Client: What is the target, and where does the binder sit?

Consultant: It is an EthD family reductase from Nitriliruptoria, possibly one domain of the protein. The binder, a nanobody, starts on a largely helical surface with some strand residues alongside. All structures and outcomes here are computed, not measured.

Client: These are the sequences, each numbered sequentially, without an antibody numbering scheme.

Target: MKGRAEPPKNGASVAKLVVLYTKPEDIEGFDEYYRQTHMPLARRIAGARWSLTRITGTPRGGEAPYFLMAQASFDSDEVMQSALMSPEMRETGKDAAQMVQRFGNQATMLLGSDLQ

Starting binder: QVQLVESGGGLVQPGGSLRLSCAASGFTVSSNIMGWFRQDPGKEREFVAALFPGSSSGAYADSVKGRFTISRDNAKNTLYLQMNNPKPEDTAVYYCARISLGPGFDPNGPGTYWGQGTQVTVSS

Folding the sequences together gives this model.
């Protein structure tokens, strides 16, 4: 058994915050800002384990409706609830709102939990 | 149409207890993120506690953890804040809220609906 990513105990499901970004007009500028400014704020959110995925297309072809998926995983709903109400989440969300305004795209936030 | 009516505020001794109530109408408490905030004059509202749909465990500000408990009664469509062992620094106007975090995750943002507030004074 590896000593790291074990499932949550006591029947708790991993909770997720999913952020879907639409394509910005200035991709290079957005990517630089996201990496250098936005993600350092997001990494301060207690209990969040981040995964970032560039959306590259659809199986049918054509332009995908999203450009970037950011996922935060939390060990439980309670941990996610505490994180969602934290000053660090608020600081990160304020930066995300300013970022999408600056780069002319949009962010959609979704809450969920892993199915087992 | 939507209303939040706080009650139960007043004067309490340090180390005592007080229970705040928030009667809601026009929406279902159990289907919304509900919370308690507090405010001193001249300051921004401070987060105290929140309770999410489907959860029986709340999220709390560090300053109140272990002393305050948020709960709801679905049959009465009412949110509660149980304040145990209050301290003088807990003196504030307490607001019930139907929280909308929006894209900025700011519970004080424009989508959040507020009650009128109830004064809690912890004497010392």
């Amino acid at each position: 058994m590896k000593g790291r990513a074990e499932p949550p105990k006591n029947g708790a499901s991993v909770a997720k915050l999913v952020v879907l970004y639409t394509k910005p007009e200035d991709i290079e500028g957005f990517d630089e800002y996201y990496r250098q400014t936005h993600m350092p704020l997001a990494r301060r959110i207690a209990g969040a384990r981040w995964s970032l995925t560039r959306i590259t297309g659809t199986p049918r072809g054509g332009e995908a409706p999203y450009f970037l998926m950011a996922q935060a995983s939390f060990d439980s709903d309670e941990v996610m609830q505490s994180a969602l109400m934290s000053p660090e989440m608020r600081e990160t969300g304020k930066d995300a709102a300013q970022m999408v305004q600056r780069f002319g795209n949009q962010a959609t936030m979704l809450l969920g939990s892993d199915l087992q | 149409q939507v209303q939040l009516v706080e009650s139960g505020g007043g004067l309490v001794q340090p180390g005592g207890s007080l229970r705040l109530s928030c009667a809601a109408s026009g929406f279902t408490v159990s289907s919304n993120i509900m919370g308690w905030f507090r405010q001193d004059p001249g300051k921004e509202r401070e987060f105290v506690a929140a309770l999410f749909p489907g959860s029986s465990s709340g999220a709390y500000a560090d300053s109140v953890k272990g002393r305050f408990t948020i709960s709801r009664d679905n049959a009465k469509n009412t949110l509660y804040l149980q304040m145990n062992n209050p301290k003088p620094e807990d003196t504030a106007v307490y607001y019930c809220a139907r929280i909308s975090l929006g894209p900025g995750f700011d519970p004080n943002g424009p989508g959040t609906y507020w009650g009128q507030g109830t004064q809690v004074t912890v004497s010392s």

The starting binder is the first template, meaning the best design so far, against which each mutant is judged. What about A59K/L101E/F105Y? Binder A59 touches target Q81, L101 touches M85, and F105 lies against L17, L84, M89, G93 and M109.

Consultant: It ranks far lower, with no reliable pose. Adding charge and a hydroxyl to a mostly nonpolar contact probably costs more in lost hydration than it returns.

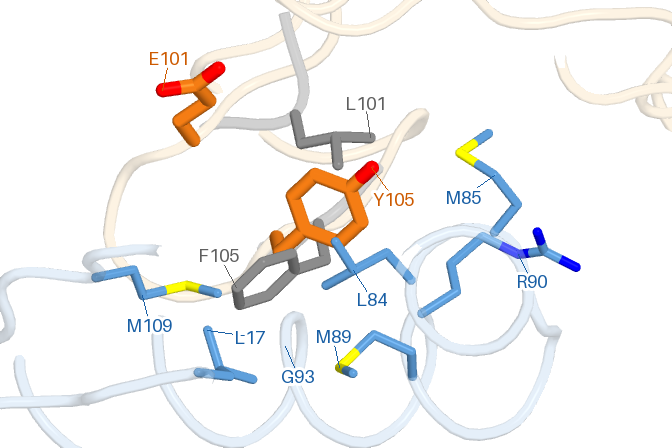
F105Y and L101E near target L84, M85, M89 and M109, with old side chains gray, new ones orange and target residues blue. Here and below, any dashes link polar atoms that lie close in one sampled model; only those that persist from model to model count as bonds in the text.

Client: And F52N/P103D/P107T? Binder F52 covers target Q81, L84 and M85 and hydrogen-bonds to Q81 through backbone. P103 grazes G93 and M109, and P107 meets M85.

Consultant: The predicted effect is strongly negative, and the placement is uncertain. All three replacements are polar, which likely suits this oily surface poorly.

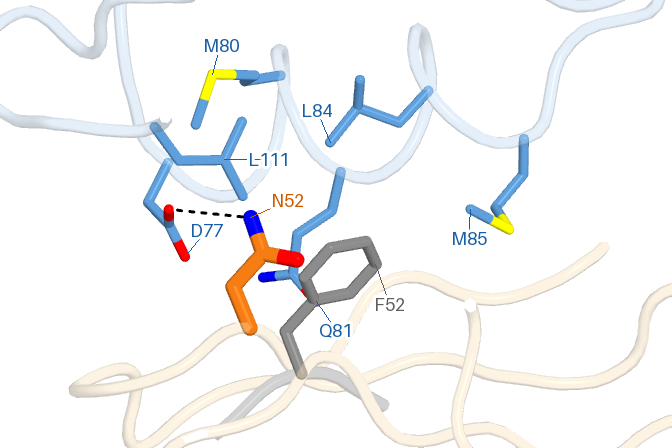
F52N near target Q81, L84 and M85.

Client: What of L51A/P103L/F105M? Binder L51 only brushes target Q81, P103 grazes G93 and M109, and F105 spans the patch around M89.

Consultant: This ranks higher and becomes the template. L103 reaches target A96, A97, A107 and M109, while M105 keeps M89, G93 and M109. A51 has no lasting contact, and the backbone hydrogen bonds of binder F52 and S57 to Q81 disappear. Leucine's added nonpolar coverage may outweigh the losses, though no change is tested alone.

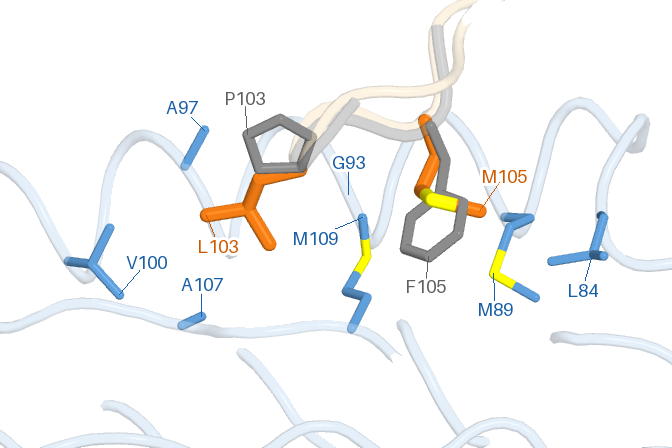
F105M and P103L near target M89, G93, A97, A107 and M109.

Client: How about S57A/L101I/M105R? Binder S57 rests on target E78, L101 on M85, and M105 on M89, G93 and M109.

Consultant: Predicted affinity is much lower. A57 keeps E78 and I101 adds L84, but R105 finds no stable partner. A charged group probably cannot replace methionine on that patch.

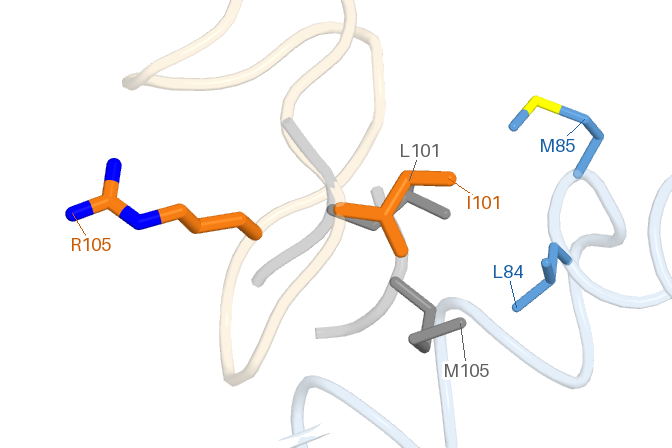
M105R and L101I near target L84 and M85, with the old binder laid onto the new pose.

Client: And G102D/D106E? Binder G102 skims target M109, and D106 lies against R90.

Consultant: The mutant ranks far lower. Both positions keep those contacts, while binder L103 loses target A96. The loop may shift, but the contacts hardly explain so large a drop.

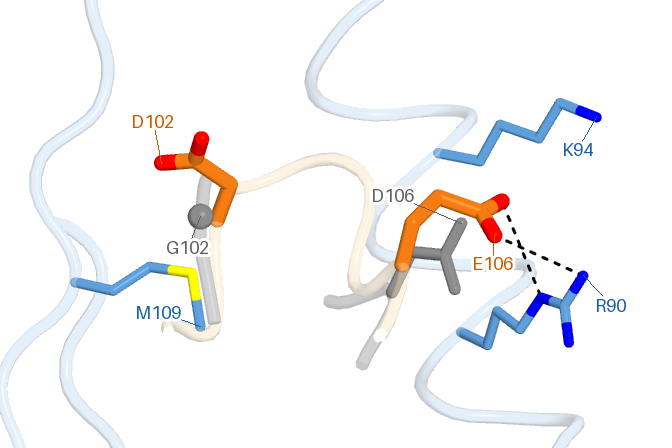
D106E and G102D near target R90, K94 and M109.

Client: What happens with L103F/M105F/N108D? Binder L103 covers target A96, A97, A107 and M109, M105 covers M89, G93 and M109, and N108 has no regular partner.

Consultant: The predicted effect is negative. F103 adds G93, but F105 moves to M85, and D108 stays unengaged. Binder L101 trades M85 for L84, and D106 loses R90. Two nearby rings seem to rearrange the loop.

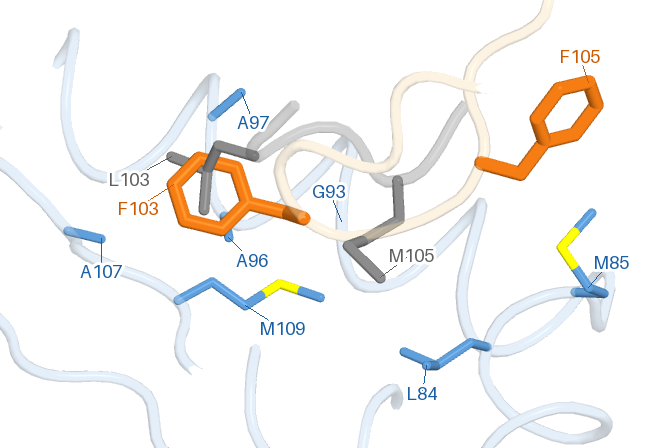
L103F and M105F near target M85, G93, A96, A97 and M109.

Client: And F52L/L101P? Both binder residues touch target M85, and F52 also meets Q81 and L84.

Consultant: It ranks much lower, with no dependable pose. Staying nonpolar is apparently insufficient: leucine lacks the ring's broad face, and proline constrains the backbone.

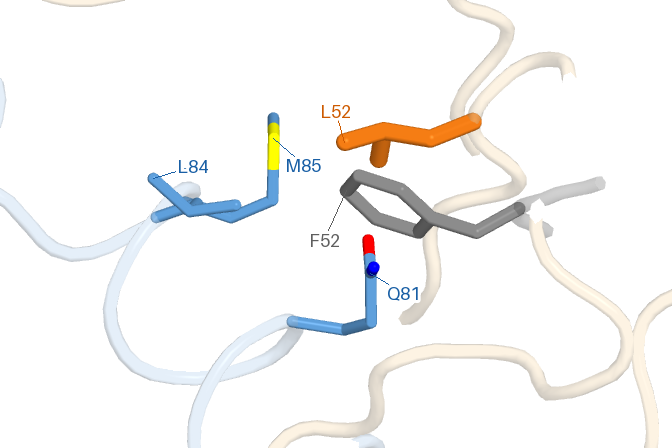
F52L near target Q81, L84 and M85.

Client: What about F52G/G104Q/M105W? Binder F52 covers target Q81, L84 and M85, G104 skims R90, G93, K94 and A97, and M105 sits by M89.

Consultant: Predicted affinity is far lower, and the pose is unresolved. Removing the ring probably leaves a gap, while tryptophan may crowd the other patch.

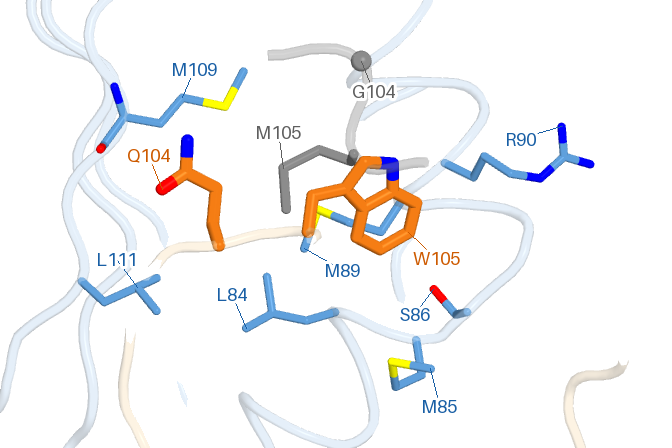
M105W and G104Q near target M85, M89, R90 and M109.

Client: How does I33R/L101Y/G102A fare? Binder I33 brushes target M85, L101 rests on it, and G102 grazes M109.

Consultant: The predicted effect is strongly negative, without a trustworthy placement. Larger, more polar side chains may disrupt the enclosure around M85.

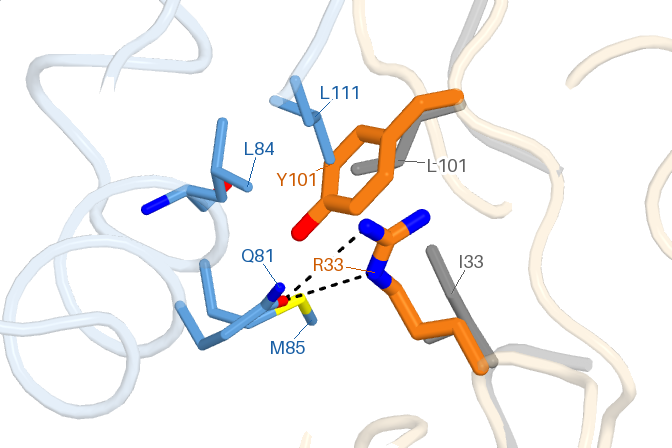
L101Y and I33R near target Q81, L84 and M85.

Client: And L103F/M105F alone, replacing the binder's contacts around target A97 and M89?

Consultant: This ranks far lower. F103 makes a backbone-to-backbone hydrogen bond with target G93 but leaves M109. Again F105 moves to M85, L101 switches to L84, and D106 loses R90. The pair is thus unfavorable without N108D, though why that change softens the drop is unclear.

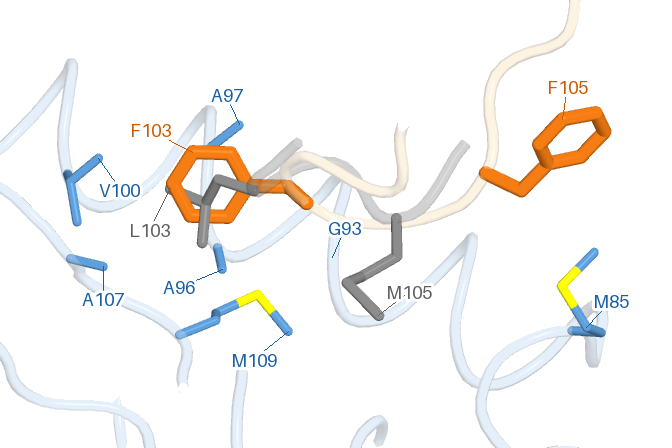
L103F and M105F near target M85, G93, A96, A97 and A107.

Client: What of L101T/L103Q? Binder L101 touches target M85, and L103 touches A96, A97, A107 and M109.

Consultant: Predicted affinity is much lower. T101 disengages, Q103 keeps only A97, and the unchanged M105 loses all its partners. The leucines likely anchor the loop together.

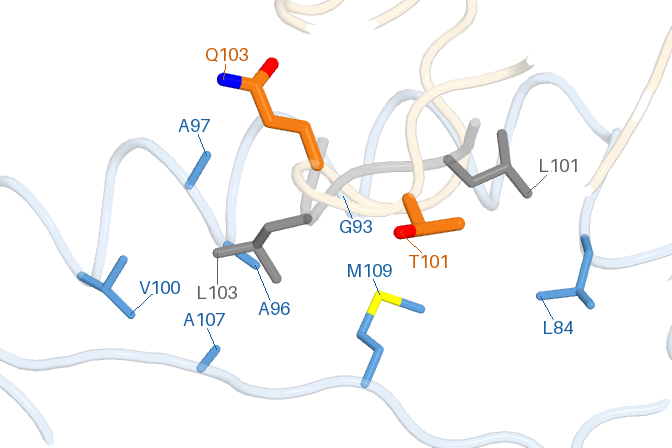
L103Q and L101T near target L84, A96, A97, A107 and M109.

Client: And S55V/N108A? Binder S55 hydrogen-bonds to target Q81, while N108 makes no consistent contact.

Consultant: The predicted effect is positive, so both changes enter the template. V55 lies against target E78 and Q81, and binder F52 and S57 regain their backbone hydrogen bonds to Q81. Valine may seat CDR2 better by covering the carbon stems of those side chains. A108 stays off the target but could contribute indirectly.

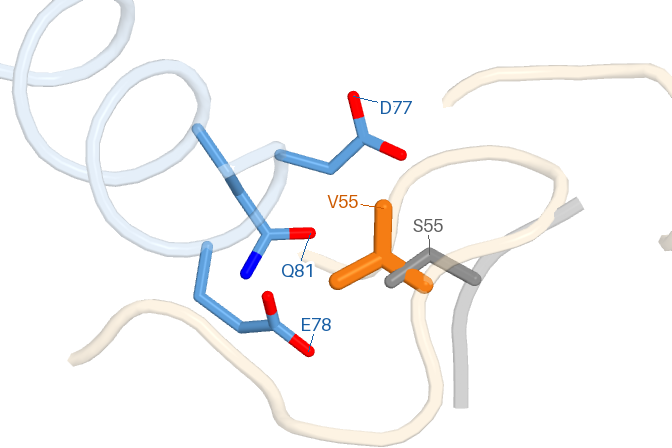
S55V near target D77, E78 and Q81.

Client: What about V55M/S56D/G104F? Binder V55 meets target E78 and Q81, S56 grazes E78, and G104 skims R90, G93 and K94.

Consultant: It ranks far lower. M55 touches D77 and Q81, D56 has no partner, and F104 meets A97. Binder L101 gains L84, but L103 loses A96 and both backbone bonds to Q81 go. Extra bulk, or an acid near target E78, may unseat the loops.

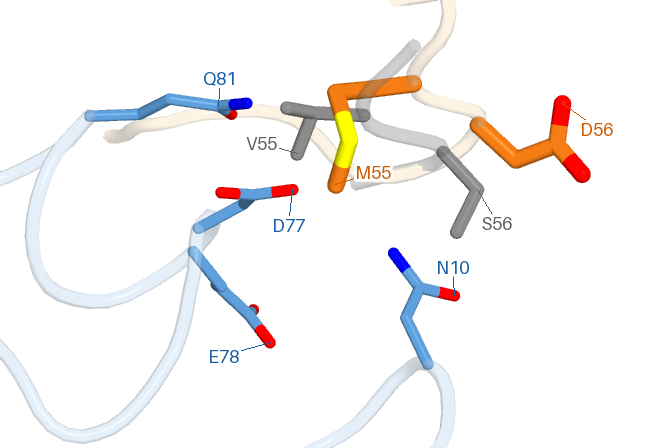
V55M and S56D near target D77, E78 and Q81.

Client: And V55N/L103F/D106Q? Binder V55 touches target E78 and Q81, L103 the patch around A97, and D106 touches R90.

Consultant: Predicted affinity is far lower, and no pose is convincing. Three contacts are altered at once, and losing the negative charge beside R90 is one possible cause.

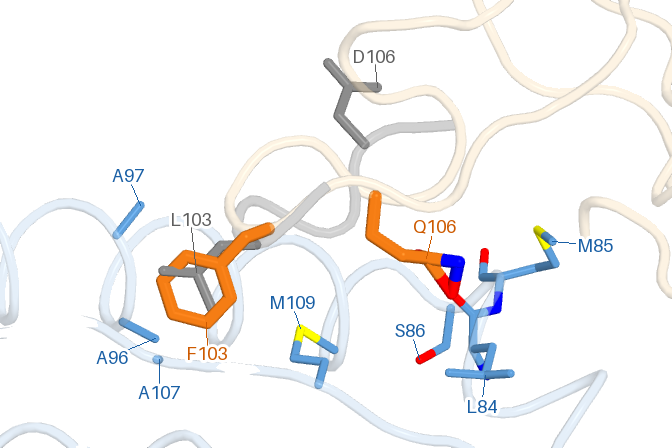
L103F and D106Q near target A96, A97, A107 and M109.

Client: How about S100R/G102K/G104E? Binder S100 has no lasting contact, G102 grazes target M109, and G104 skims R90, G93 and K94.

Consultant: The mutant ranks higher and is the new template. E104 lies against target K94, and binder S57 gains a hydrogen bond to E78. R100 stays off the target, and K102 still only brushes M109. Glutamate beside lysine suggests favorable charge pairing, but its share cannot be separated.

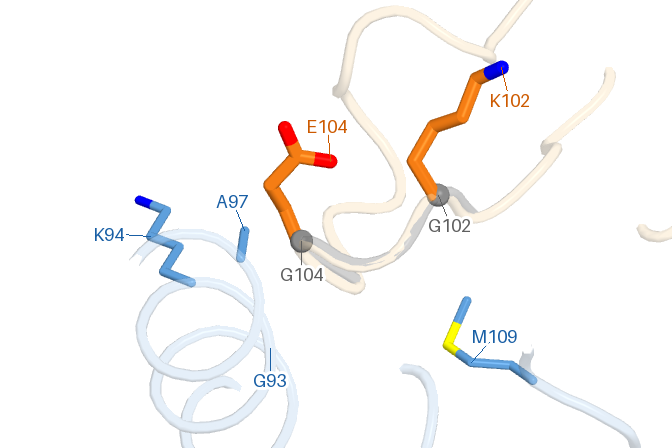
G104E and G102K near target G93, K94, A97 and M109.

Client: And S57D/I99R/P107A? Binder S57 hydrogen-bonds to target E78 and, through backbone, Q81. I99 brushes M85, and P107 meets M85 and R90.

Consultant: The predicted effect is strongly negative, with no reliable placement. Aspartate may repel E78, while the other changes probably weaken the nonpolar surroundings of M85.

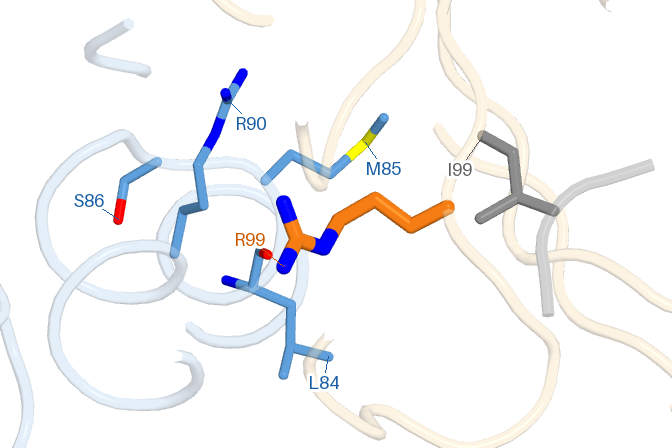
I99R near target L84, M85 and R90.

Client: What of V55N/S57M/I99S? Binder V55 now rests on target Q81, S57 bonds to E78 and Q81, and I99 grazes M85.

Consultant: It ranks much lower, and the pose is uncertain. Methionine lacks serine's hydroxyl, and the other changes remove nonpolar surface, so several losses may combine.

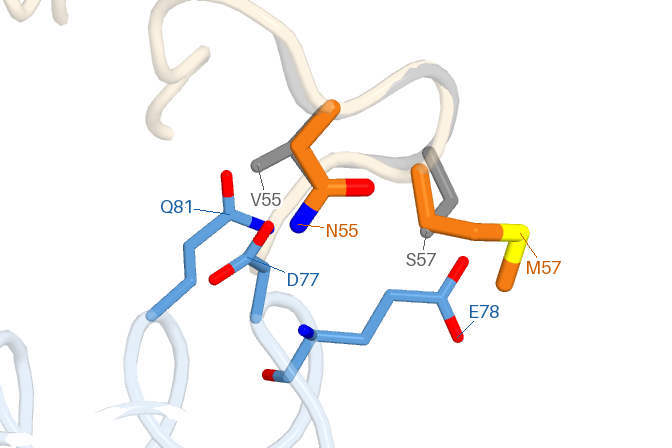
V55N and S57M near target D77, E78 and Q81, with the mutant laid onto the template's pose.

Client: And E104G/M105F/P110E? Binder E104 touches target K94, M105 touches M89, G93 and M109, and P110 has no regular partner.

Consultant: Predicted affinity is lower. G104 merely skims the helix, and E110 stays unengaged. F105 meets L17, L84, M89 and M109, much as at the start. The ring can evidently fit, so the lost K94 contact or the proline's removal may matter.

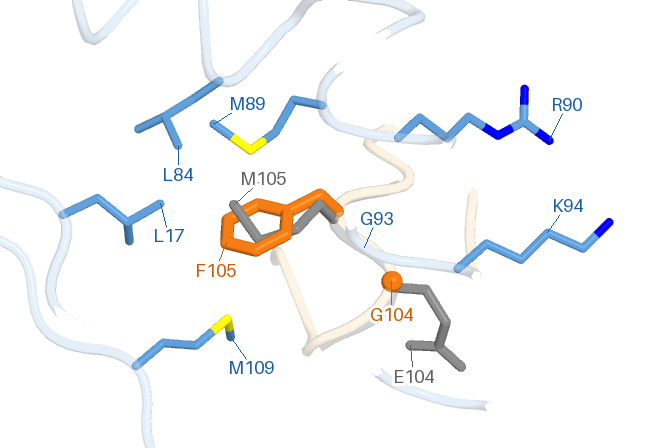
M105F and E104G near target L17, L84, M89, K94 and M109.

Client: What about A50I/F52Q? Binder A50 touches target M85, while F52 covers Q81, L84 and M85 and bonds to Q81 through backbone.

Consultant: This ranks far lower. I50 keeps M85, and Q52 keeps Q81 and the hydrogen bond, but loses L84 and M85. The ring's nonpolar coverage is probably what is missed.

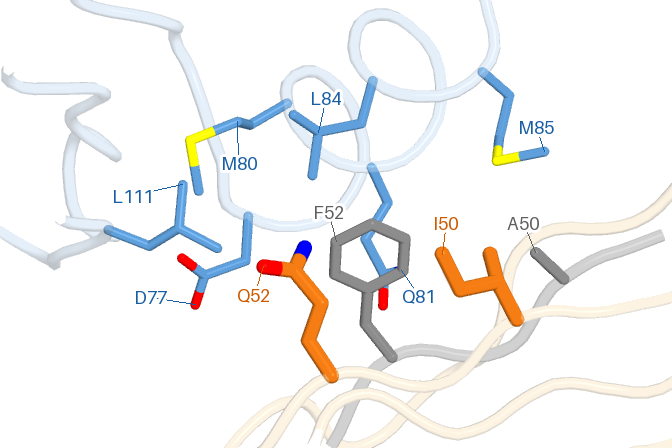
F52Q and A50I near target Q81, L84 and M85.

Client: Which design is best overall?

Consultant: The one carrying L51A/S55V/S100R/G102K/P103L/G104E/F105M/N108A. It ranks far higher than the start, with a confidently predicted interface.

Its sequence is: QVQLVESGGGLVQPGGSLRLSCAASGFTVSSNIMGWFRQDPGKEREFVAAAFPGVSSGAYADSVKGRFTISRDNAKNTLYLQMNNPKPEDTAVYYCARIRLKLEMDPAGPGTYWGQGTQVTVSS

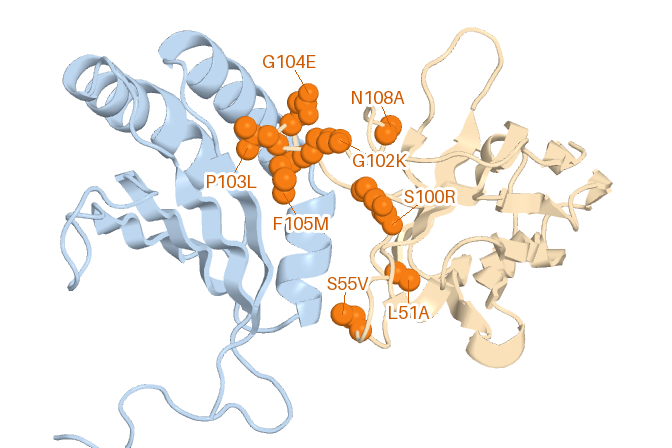
The whole final complex, with the target pale blue, the binder pale orange and side chains differing from the start as orange spheres.

Client: So what does this target want?

Consultant: The predictions favor nonpolar coverage with polar partners at the edges. Binder F47, A50, F52, L101 and P107 surround target M85, with the ring at 52 also covering Q81 and L84. Leucine suits binder 103, against target A96, A97, V100, A107 and M109, and methionine suits 105, against M89, G93 and M109.

At the edges, they favor compact binder V55 beside target Q81, binder S57 hydrogen-bonding to E78 and Q81, and acidic binder E104 and D106 beside target K94 and R90. They disfavor losing the ring at 52, polar side chains at 101, 103 or 105, and phenylalanines at both 103 and 105. Because the changes come in groups, these single-position preferences remain inferences.